Substitutions in a nanobody designed against a bacterial PTS enzyme IIB

The target was the lichenan-specific enzyme IIB component of a bacterial phosphotransferase system (PTS): MKILLVCAGGMSTSLVMKKIRAAFGEDEADWSVNADSVENLEQIIDDYDVVLLGPQIGYKKNQLLEMAKEKNKPLDVINSMDYGMGNGINILKQIKKMINK

The starting binder was a 126-residue nanobody: QVQLQESGGGLVQAGGSLRLSCAASGNTRSINAVGWYRQAPGKERELVASINIYGDTNYADSVKGRFTISRDNAKNTVYLQMNSLKPEDTAVYYCAALTLTDIDGGGGQYNASFYWGQGTQVTVSS

Backbone model:
């Protein structure tokens, strides 16, 4: 699974990616997490299996969801509380629910 | 700065109900989401329910169908309605808020800060 985080930037993006990677077990051994800007999303979305939006750009969800749905890519906003806590385990659970695992 | 004040905790029989309240004050316009956490003795604090500024809600699997989070914007208050309570729900319940503050006047940079209430005890007797 290739996971894309789409954020406005800032230090919490790097921390959240680290926390998600740290939550990977044997079942996620070949999974990856990358981050990019919302401006690049339409160009790169086909390279990824699942898209998470940072809470800072949560207002763009409905707009981006239409494009992601057309490309058959799950897209949702990271739970704001888990993002703020850096709870990689819960964020991974959210990702697995989005991809039906 | 944001201040959070919980209320509504107490002792209740199994099968009973309680409603927790979390009143927010200070810079409440910066709040992006509010969540309820709980911590039983010797256990990690866990997210129970959350609601964001768009009205999206999330629940821990252990409380789905029994607990409901809601928001009253006029009162700057978030509620947790807890029904069909079990002894396993016994914990200190904490309200928490994620704030996002624009630091560059619309350039896309945000400070994220996390604020906690003092906690309110919920005890469910069998």
């Amino acid at each position: 699974m290739k996971i894309l985080l789409v954020c406005a930037g800032g230090m919490s993006t790097s921390l959240v990616m680290k926390k998600i990677r740290a939550a990977f077990g044997e079942d996620e051994a070949d999974w990856s997490v990358n981050a990019d800007s919302v401006e690049n999303l339409e160009q790169i979305i086909d390279d990824y299996d699942v898209v998470l939006l940072g809470p800072q750009i949560g207002y763009k969800k409905n707009q981006l969801l239409e494009m992601a749905k057309e490309k058959n890519k799950p897209l949702d906003v990271i739970n704001s509380m888990d993002y703020g806590m850096g709870n990689g385990i819960n964020i991974l659970k959210q990702i697995k629910k989005m991809i039906n695992k | 700065q944001v201040q959070l004040q919980e209320s509504g905790g107490g002792l209740v029989q199994a099968g009973g109900s309680l409603r927790l309240s979390c009143a927010a004050s200070g810079n409440t316009r910066s709040i992006n989401a509010v969540g309820w956490y709980r911590q039983a003795p010797g256990k990690e604090r866990e997210l129970v329910a959350s609601i964001n500024i768009y009205g999206d809600t999330n629940y821990a699997d252990s409380v789905k169908g029994r607990f409901t989070i809601s928001r009253d914007n006029a009162k700057n208050t978030v509620y947790l309605q807890m029904n069909s309570l079990k002894p396993e729900d016994t914990a200190v319940y904490y309200c928490a808020a994620l704030t996002l503050t624009d630091i560059d006047g619309g350039g896309g940079q945000y400070n994220a800060s996390f604020y906690w209430g003092q906690g309110t005890q919920v005890t469910v007797s069998s």

Numbering runs sequentially along each chain and follows no antibody scheme. All structures and binding outcomes were computed, not measured.

The site centred on the target's Asn79 and the helix after it. Binder Tyr37, Leu47, Phe114 and Trp116 covered a hydrophobic patch formed by target Met81, Gly84 and Met85. Binder Ser50 hydrogen-bonded to target Asn79, while binder Asn32 and Leu98 met target Ser80. Nearby, binder Leu100, Tyr110 and Tyr54 lay along the target stretch from Pro55 to Tyr59.

Round 1 assessed p.Asp56Glu in CDR2, and the binder was predicted to perform like the starting design, which remained the running best. Aspartate had made no steady contact, whereas the longer glutamate formed a salt bridge with target Lys61. The cost of taking both charges out of water may have offset their attraction.

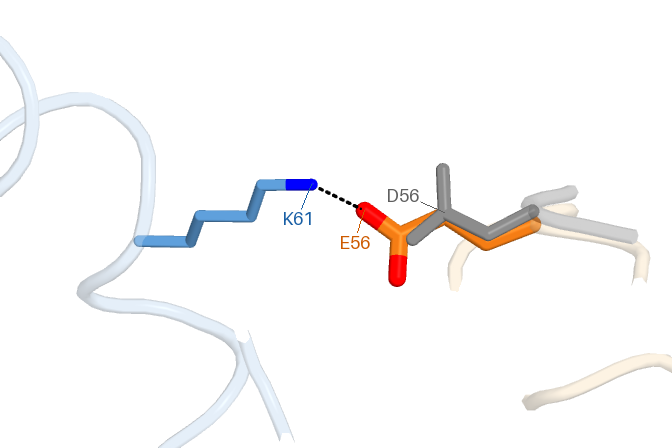
The p.Asp56Glu substitution beside target Lys61, with the old side chain gray, the new one orange and the target residue blue. In every panel, a dashed line is a polar contact in that particular model; some don't hold up in repeat predictions, and the text doesn't count them.

In round 2, p.Ala33Glu + p.Val34Ala + p.Ala96Ile was flagged for a large predicted loss of affinity. All three original residues had grazed target Met81, and the variant could not be placed confidently on the target. A charge or extra bulk beside that methionine may have been unwelcome, but the effects could not be separated.

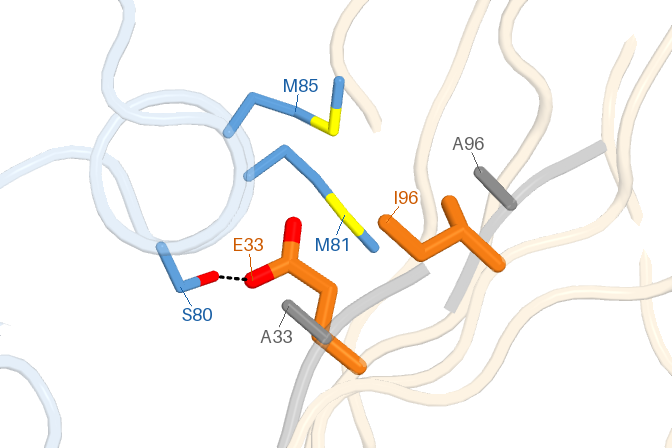
The p.Ala33Glu + p.Ala96Ile substitutions with target Ser80, Met81 and Met85.

With p.Asn52Arg in place in round 3, the modelled binder underperformed the running best. This CDR2 asparagine had only brushed target Ser80. Arginine reached target Val77, and packing was gained elsewhere, but its positive charge came close to target Lys61. Repulsion plausibly outweighed the added contact.

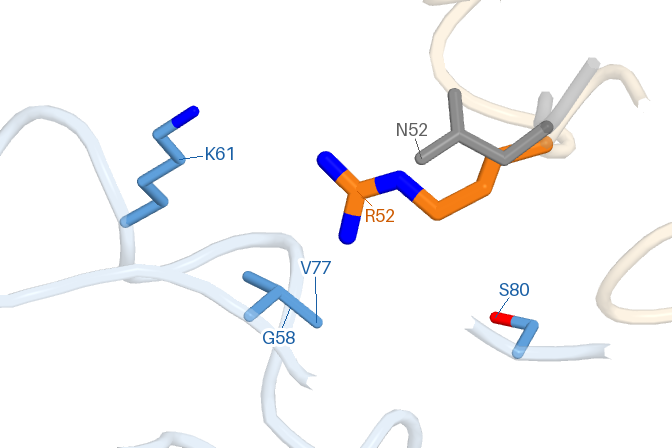
The p.Asn52Arg substitution among target Gly58, Lys61, Val77 and Ser80.

With p.Gly35Phe + p.Ser50Val + p.Gly108Glu in round 4, the predicted association seemed to deteriorate sharply. No reliable binding arrangement emerged. Valine lacked the hydroxyl that binder Ser50 could offer target Asn79, and phenylalanine put a ring where glycine had skimmed target Met81. Either could have been responsible, as could the new charge near target Ala8.

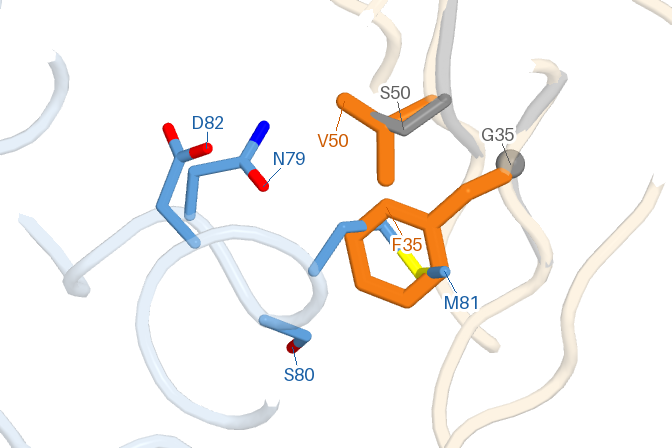
The p.Ser50Val + p.Gly35Phe substitutions laid onto the earlier design's pose, with target Asn79 through Asp82.

Given p.Ser50Thr alone, the round 5 variant was expected to fall far short of the running best. Serine had hydrogen-bonded to target Asn79, and although threonine kept a hydroxyl, the complex could no longer be modelled with confidence. This suggested that the position had little room for a branch close to the backbone.

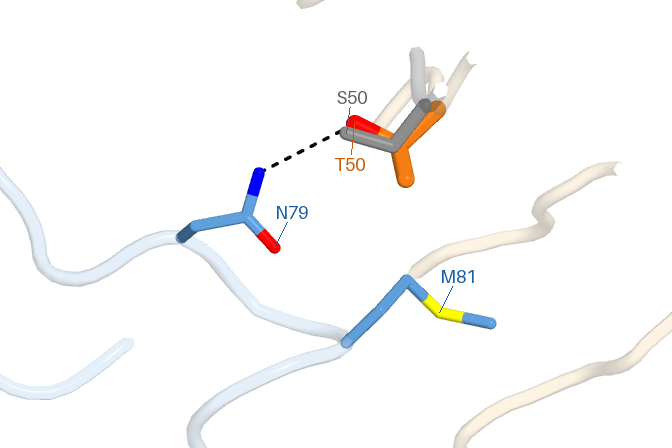
The p.Ser50Thr substitution beside target Asn79 and Met81.

Following p.Asn58Ser in round 6, the binder was predicted to bind more strongly and became the running best. Both the old and the new CDR2 residue made only glancing contact with target Asn79, so the contacts did not explain the gain.

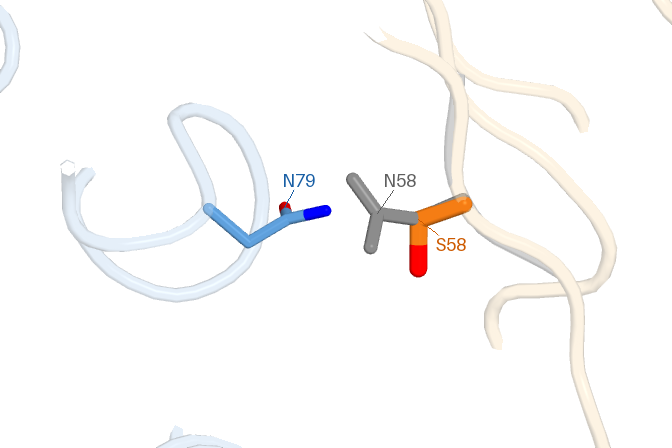
The p.Asn58Ser substitution next to target Asn79.

Round 7 assessed p.Ser58Asn + p.Gln109Asp, and the binder was predicted to underperform the running best. The restored asparagine rested against target Asn79. In CDR3, where glutamine had grazed target Met11, aspartate packed against target Gly10 and Met11 and hydrogen-bonded to the backbone of target Ser12. Undoing the previous gain may have cost more than these contacts returned.

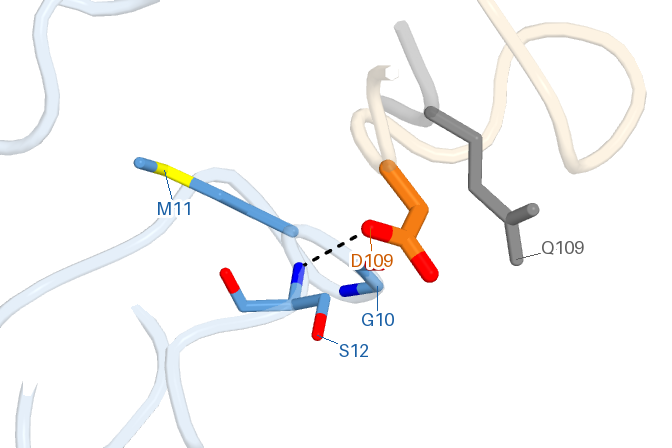
The p.Gln109Asp substitution with target Gly10, Met11 and Ser12.

In round 8, p.Tyr110Phe + p.Phe114Leu was flagged for a predicted affinity gain, and both CDR3 substitutions were carried forward. Binder Phe110 still leaned on target Gln56, suggesting that the tyrosine hydroxyl was dispensable. Binder Leu114 kept target Gly84 and Met85 but gave up Met81. These contacts offered no clear reason for the gain, and neither substitution was tested alone.

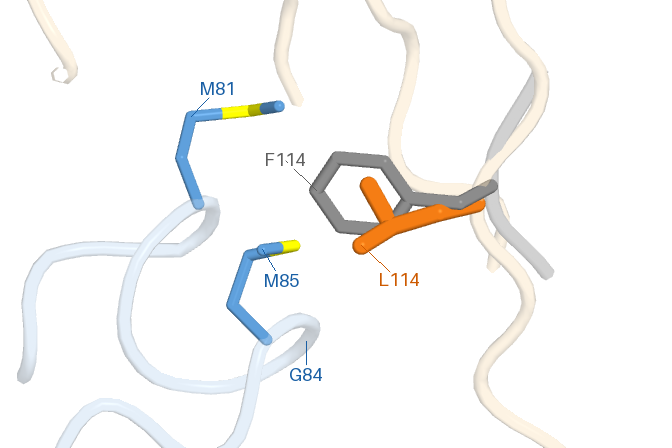
The p.Phe114Leu substitution with target Met81, Gly84 and Met85.

With p.Ser50Asn + p.Gln109Arg + p.Leu114Phe in place in round 9, the modelled binder underperformed the running best. Binder Asn50 kept the hydrogen bond to target Asn79, and both it and the restored Phe114 packed against target Met81. Arginine lost the glutamine's contact with target Gly10. That loss, or crowding around the methionine, might have accounted for the decline.

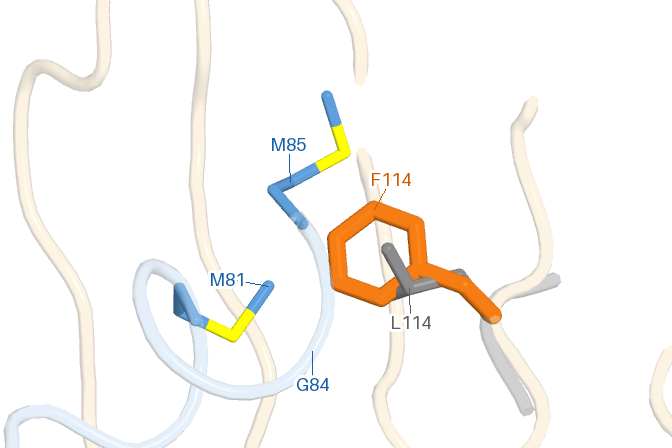
The p.Leu114Phe substitution with target Met81, Gly84 and Met85.

With p.Tyr54Phe + p.Ser58Leu + p.Gly108Tyr in round 10, the computed association seemed to deteriorate greatly. Binder Phe54 stayed against target Gly58 and Tyr59 but, lacking a hydroxyl, lost the hydrogen bond to the latter's backbone. Binder Leu58 and Tyr108 made fuller contact with target Asn79 and Gly9, respectively. The missing bond, the added bulk and the loss of a flexible glycine were all possible causes.

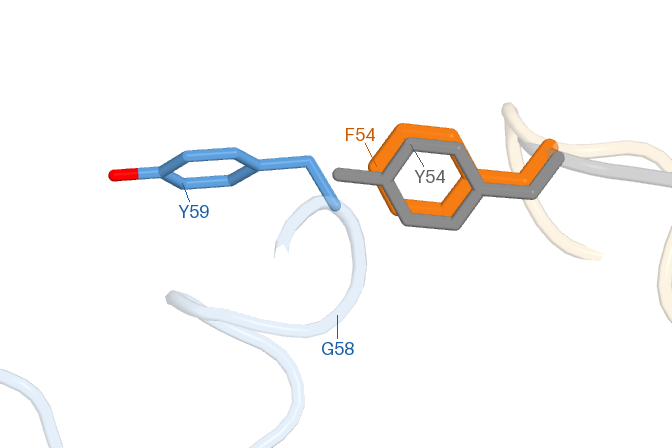
The p.Tyr54Phe substitution beside target Gly58 and Tyr59.

Given p.Ala97Pro + p.Leu98Phe, the round 11 variant was expected to bind far less well than the running best. The alanine had brushed target Met81 and the leucine had rested on target Ser80, but the variant found no dependable placement. Proline restricts the backbone and removes an amide hydrogen, so it may have distorted the base of CDR3, though this round alone could not assign the blame.

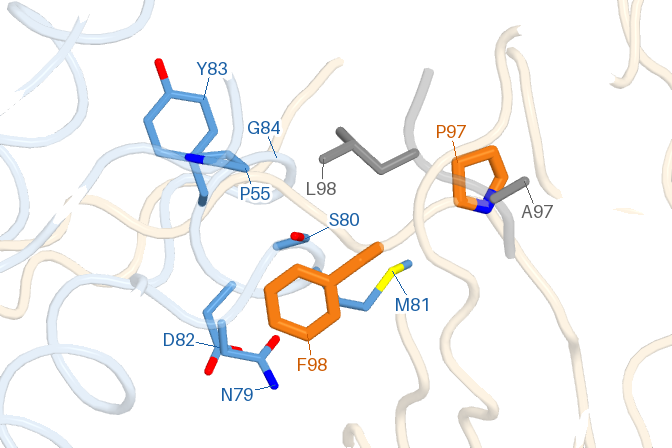
The p.Ala97Pro + p.Leu98Phe substitutions laid onto the earlier design's pose, with target Pro55 and Asn79 through Gly84.

Following p.Ser58Gly + p.Ala96Phe + p.Leu100Ile in round 12, the binder was predicted to bind much more weakly. Binder Ser58 had lain near target Asn79, and binder Leu100 against target Pro55 and Gln56, but the new complex was too uncertain to read. As in round 2, binder Ala96 had been enlarged beside target Met81, which hinted at limited space without proving it.

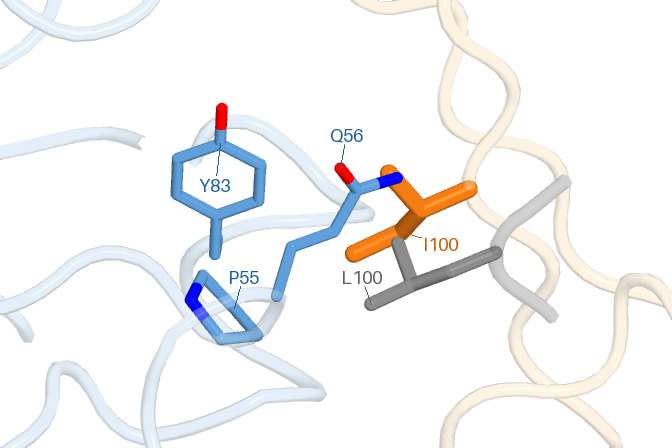
The p.Leu100Ile substitution with target Pro55, Gln56 and Tyr83.

Round 13 assessed p.Gln109Asn, and the binder was predicted to perform like the running best, so glutamine stayed. The shorter amide gave up packing against target Gly10 and only grazed target Met11. That peripheral contact apparently contributed little.

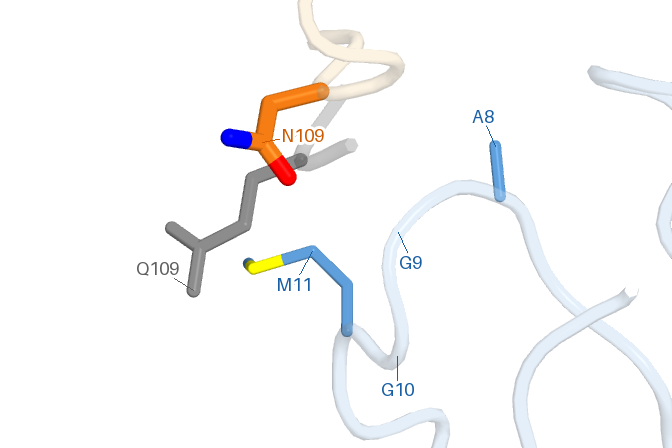
The p.Gln109Asn substitution alongside target Ala8 through Met11.

In round 14, p.Asn32Tyr was flagged for a large predicted loss of affinity. In the running best, this CDR1 asparagine hydrogen-bonded to target Ser80 and the backbone of target Pro55. Tyrosine packed against both but kept only the backbone bond. Elsewhere, binder Tyr54 lost its bond to target Tyr59, binder Ser58 gained one to target Asn79, and contact with target Gly84 passed from binder Leu114 to Leu98. The ring seemed to have both removed a useful polar contact and shifted the interface.

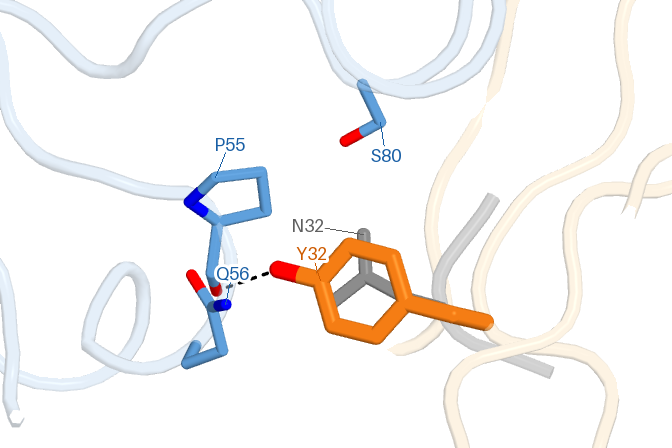
The p.Asn32Tyr substitution with target Pro55, Gln56 and Ser80.

With p.Asp56Glu + p.Leu98Phe + p.Ala112Pro in place in round 15, the modelled binder outperformed the running best, and all three were kept. Where leucine had packed only against target Ser80, phenylalanine spread across target Pro55, Ser80, Met81, Tyr83 and Gly84. Glutamate again paired with target Lys61, and proline, like the alanine before it, made only light contact. The broad ring was a plausible source of the gain, since the glutamate alone had been neutral, but it was not isolated. Its acceptance here also pointed to binder Pro97 as the likelier problem in round 11.

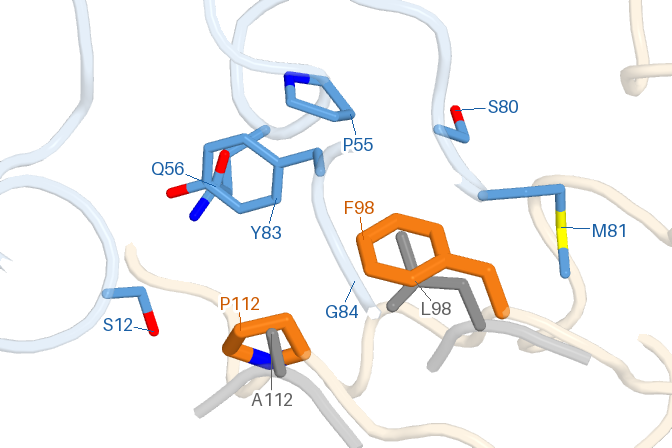
The p.Leu98Phe + p.Ala112Pro substitutions with target Ser12, Pro55, Gln56, Ser80, Met81, Tyr83 and Gly84.

With p.Gly35Asn + p.Phe98Pro in round 16, the predicted association seemed to deteriorate severely. No trustworthy complex emerged. Proline removed the broadly packed ring and constrained CDR3, while asparagine added a polar side chain near target Met81. Either might have disrupted the fit.

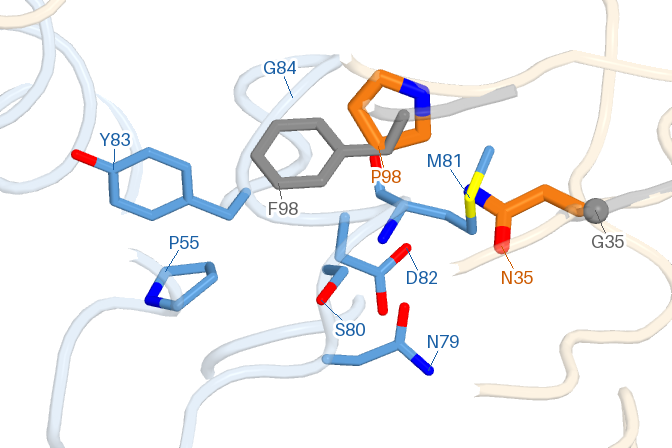
The p.Gly35Asn + p.Phe98Pro substitutions laid onto the earlier design's pose, with target Pro55 and Asn79 through Gly84.

Given p.Ala33Leu + p.Ser50Arg + p.Ser58Asp, the round 17 variant was expected to fall far below the running best in binding. Small residues facing target Asn79, Ser80 and Met81 had become larger or charged, and the binder's placement became uncertain. Crowding was a reasonable inference, particularly given the earlier sensitivity of binder Ser50.

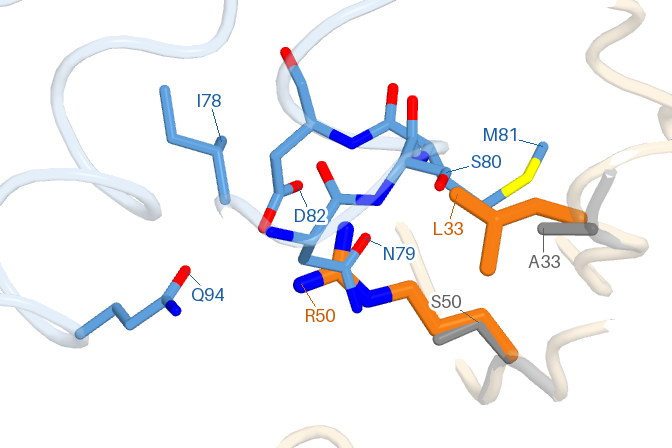
The p.Ala33Leu + p.Ser50Arg substitutions laid onto the earlier design's pose, with target Ile78 through Asp82 and Gln94.

The best design overall came from round 15: QVQLQESGGGLVQAGGSLRLSCAASGNTRSINAVGWYRQAPGKERELVASINIYGETSYADSVKGRFTISRDNAKNTVYLQMNSLKPEDTAVYYCAAFTLTDIDGGGGQFNPSLYWGQGTQVTVSS

It carried p.Asp56Glu + p.Asn58Ser + p.Leu98Phe + p.Tyr110Phe + p.Ala112Pro + p.Phe114Leu. Its predicted binding was far better than that of the starting design, although confidence in its interface was only moderate.

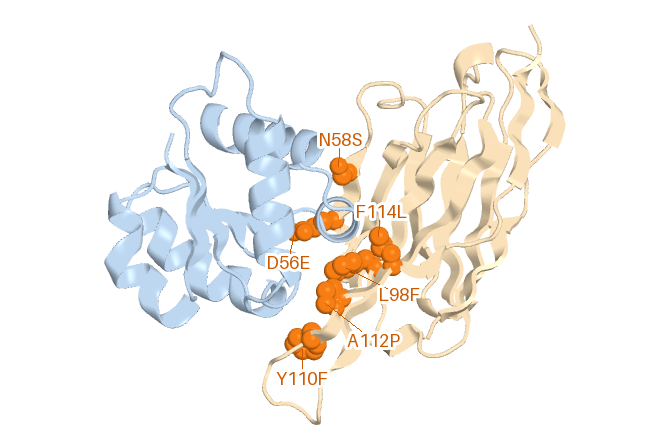
The final complex, with the target pale blue, the binder pale orange and side chains that differ from the start as orange spheres.

The predictions favored a hydrophobic cover over the target's Met81, Gly84 and Met85, supplied by binder Tyr37, Leu47, Leu114 and Trp116, with an aromatic ring at binder position 98 also reaching target Pro55 and Tyr83. Binder Leu100 and Phe110 provided nonpolar packing against target Gln56. Compact polar residues suited the neighbouring surface: binder Asn32 for target Ser80, and binder Ser50 for target Asn79, with serine also preferred at binder position 58. Binder Glu56 complemented target Lys61, though it brought no gain alone.

The predictions disfavored a ring at binder position 32, arginine at 52 near target Lys61, and even one extra methyl group at 50. Enlarging binder Ala33, Gly35 or Ala96, or placing proline at 97 or 98, also accompanied large predicted losses, though always alongside other substitutions. Several poorer variants gained contacts, so the models appeared to favor a side chain that fitted the available space over one that simply touched more of the target.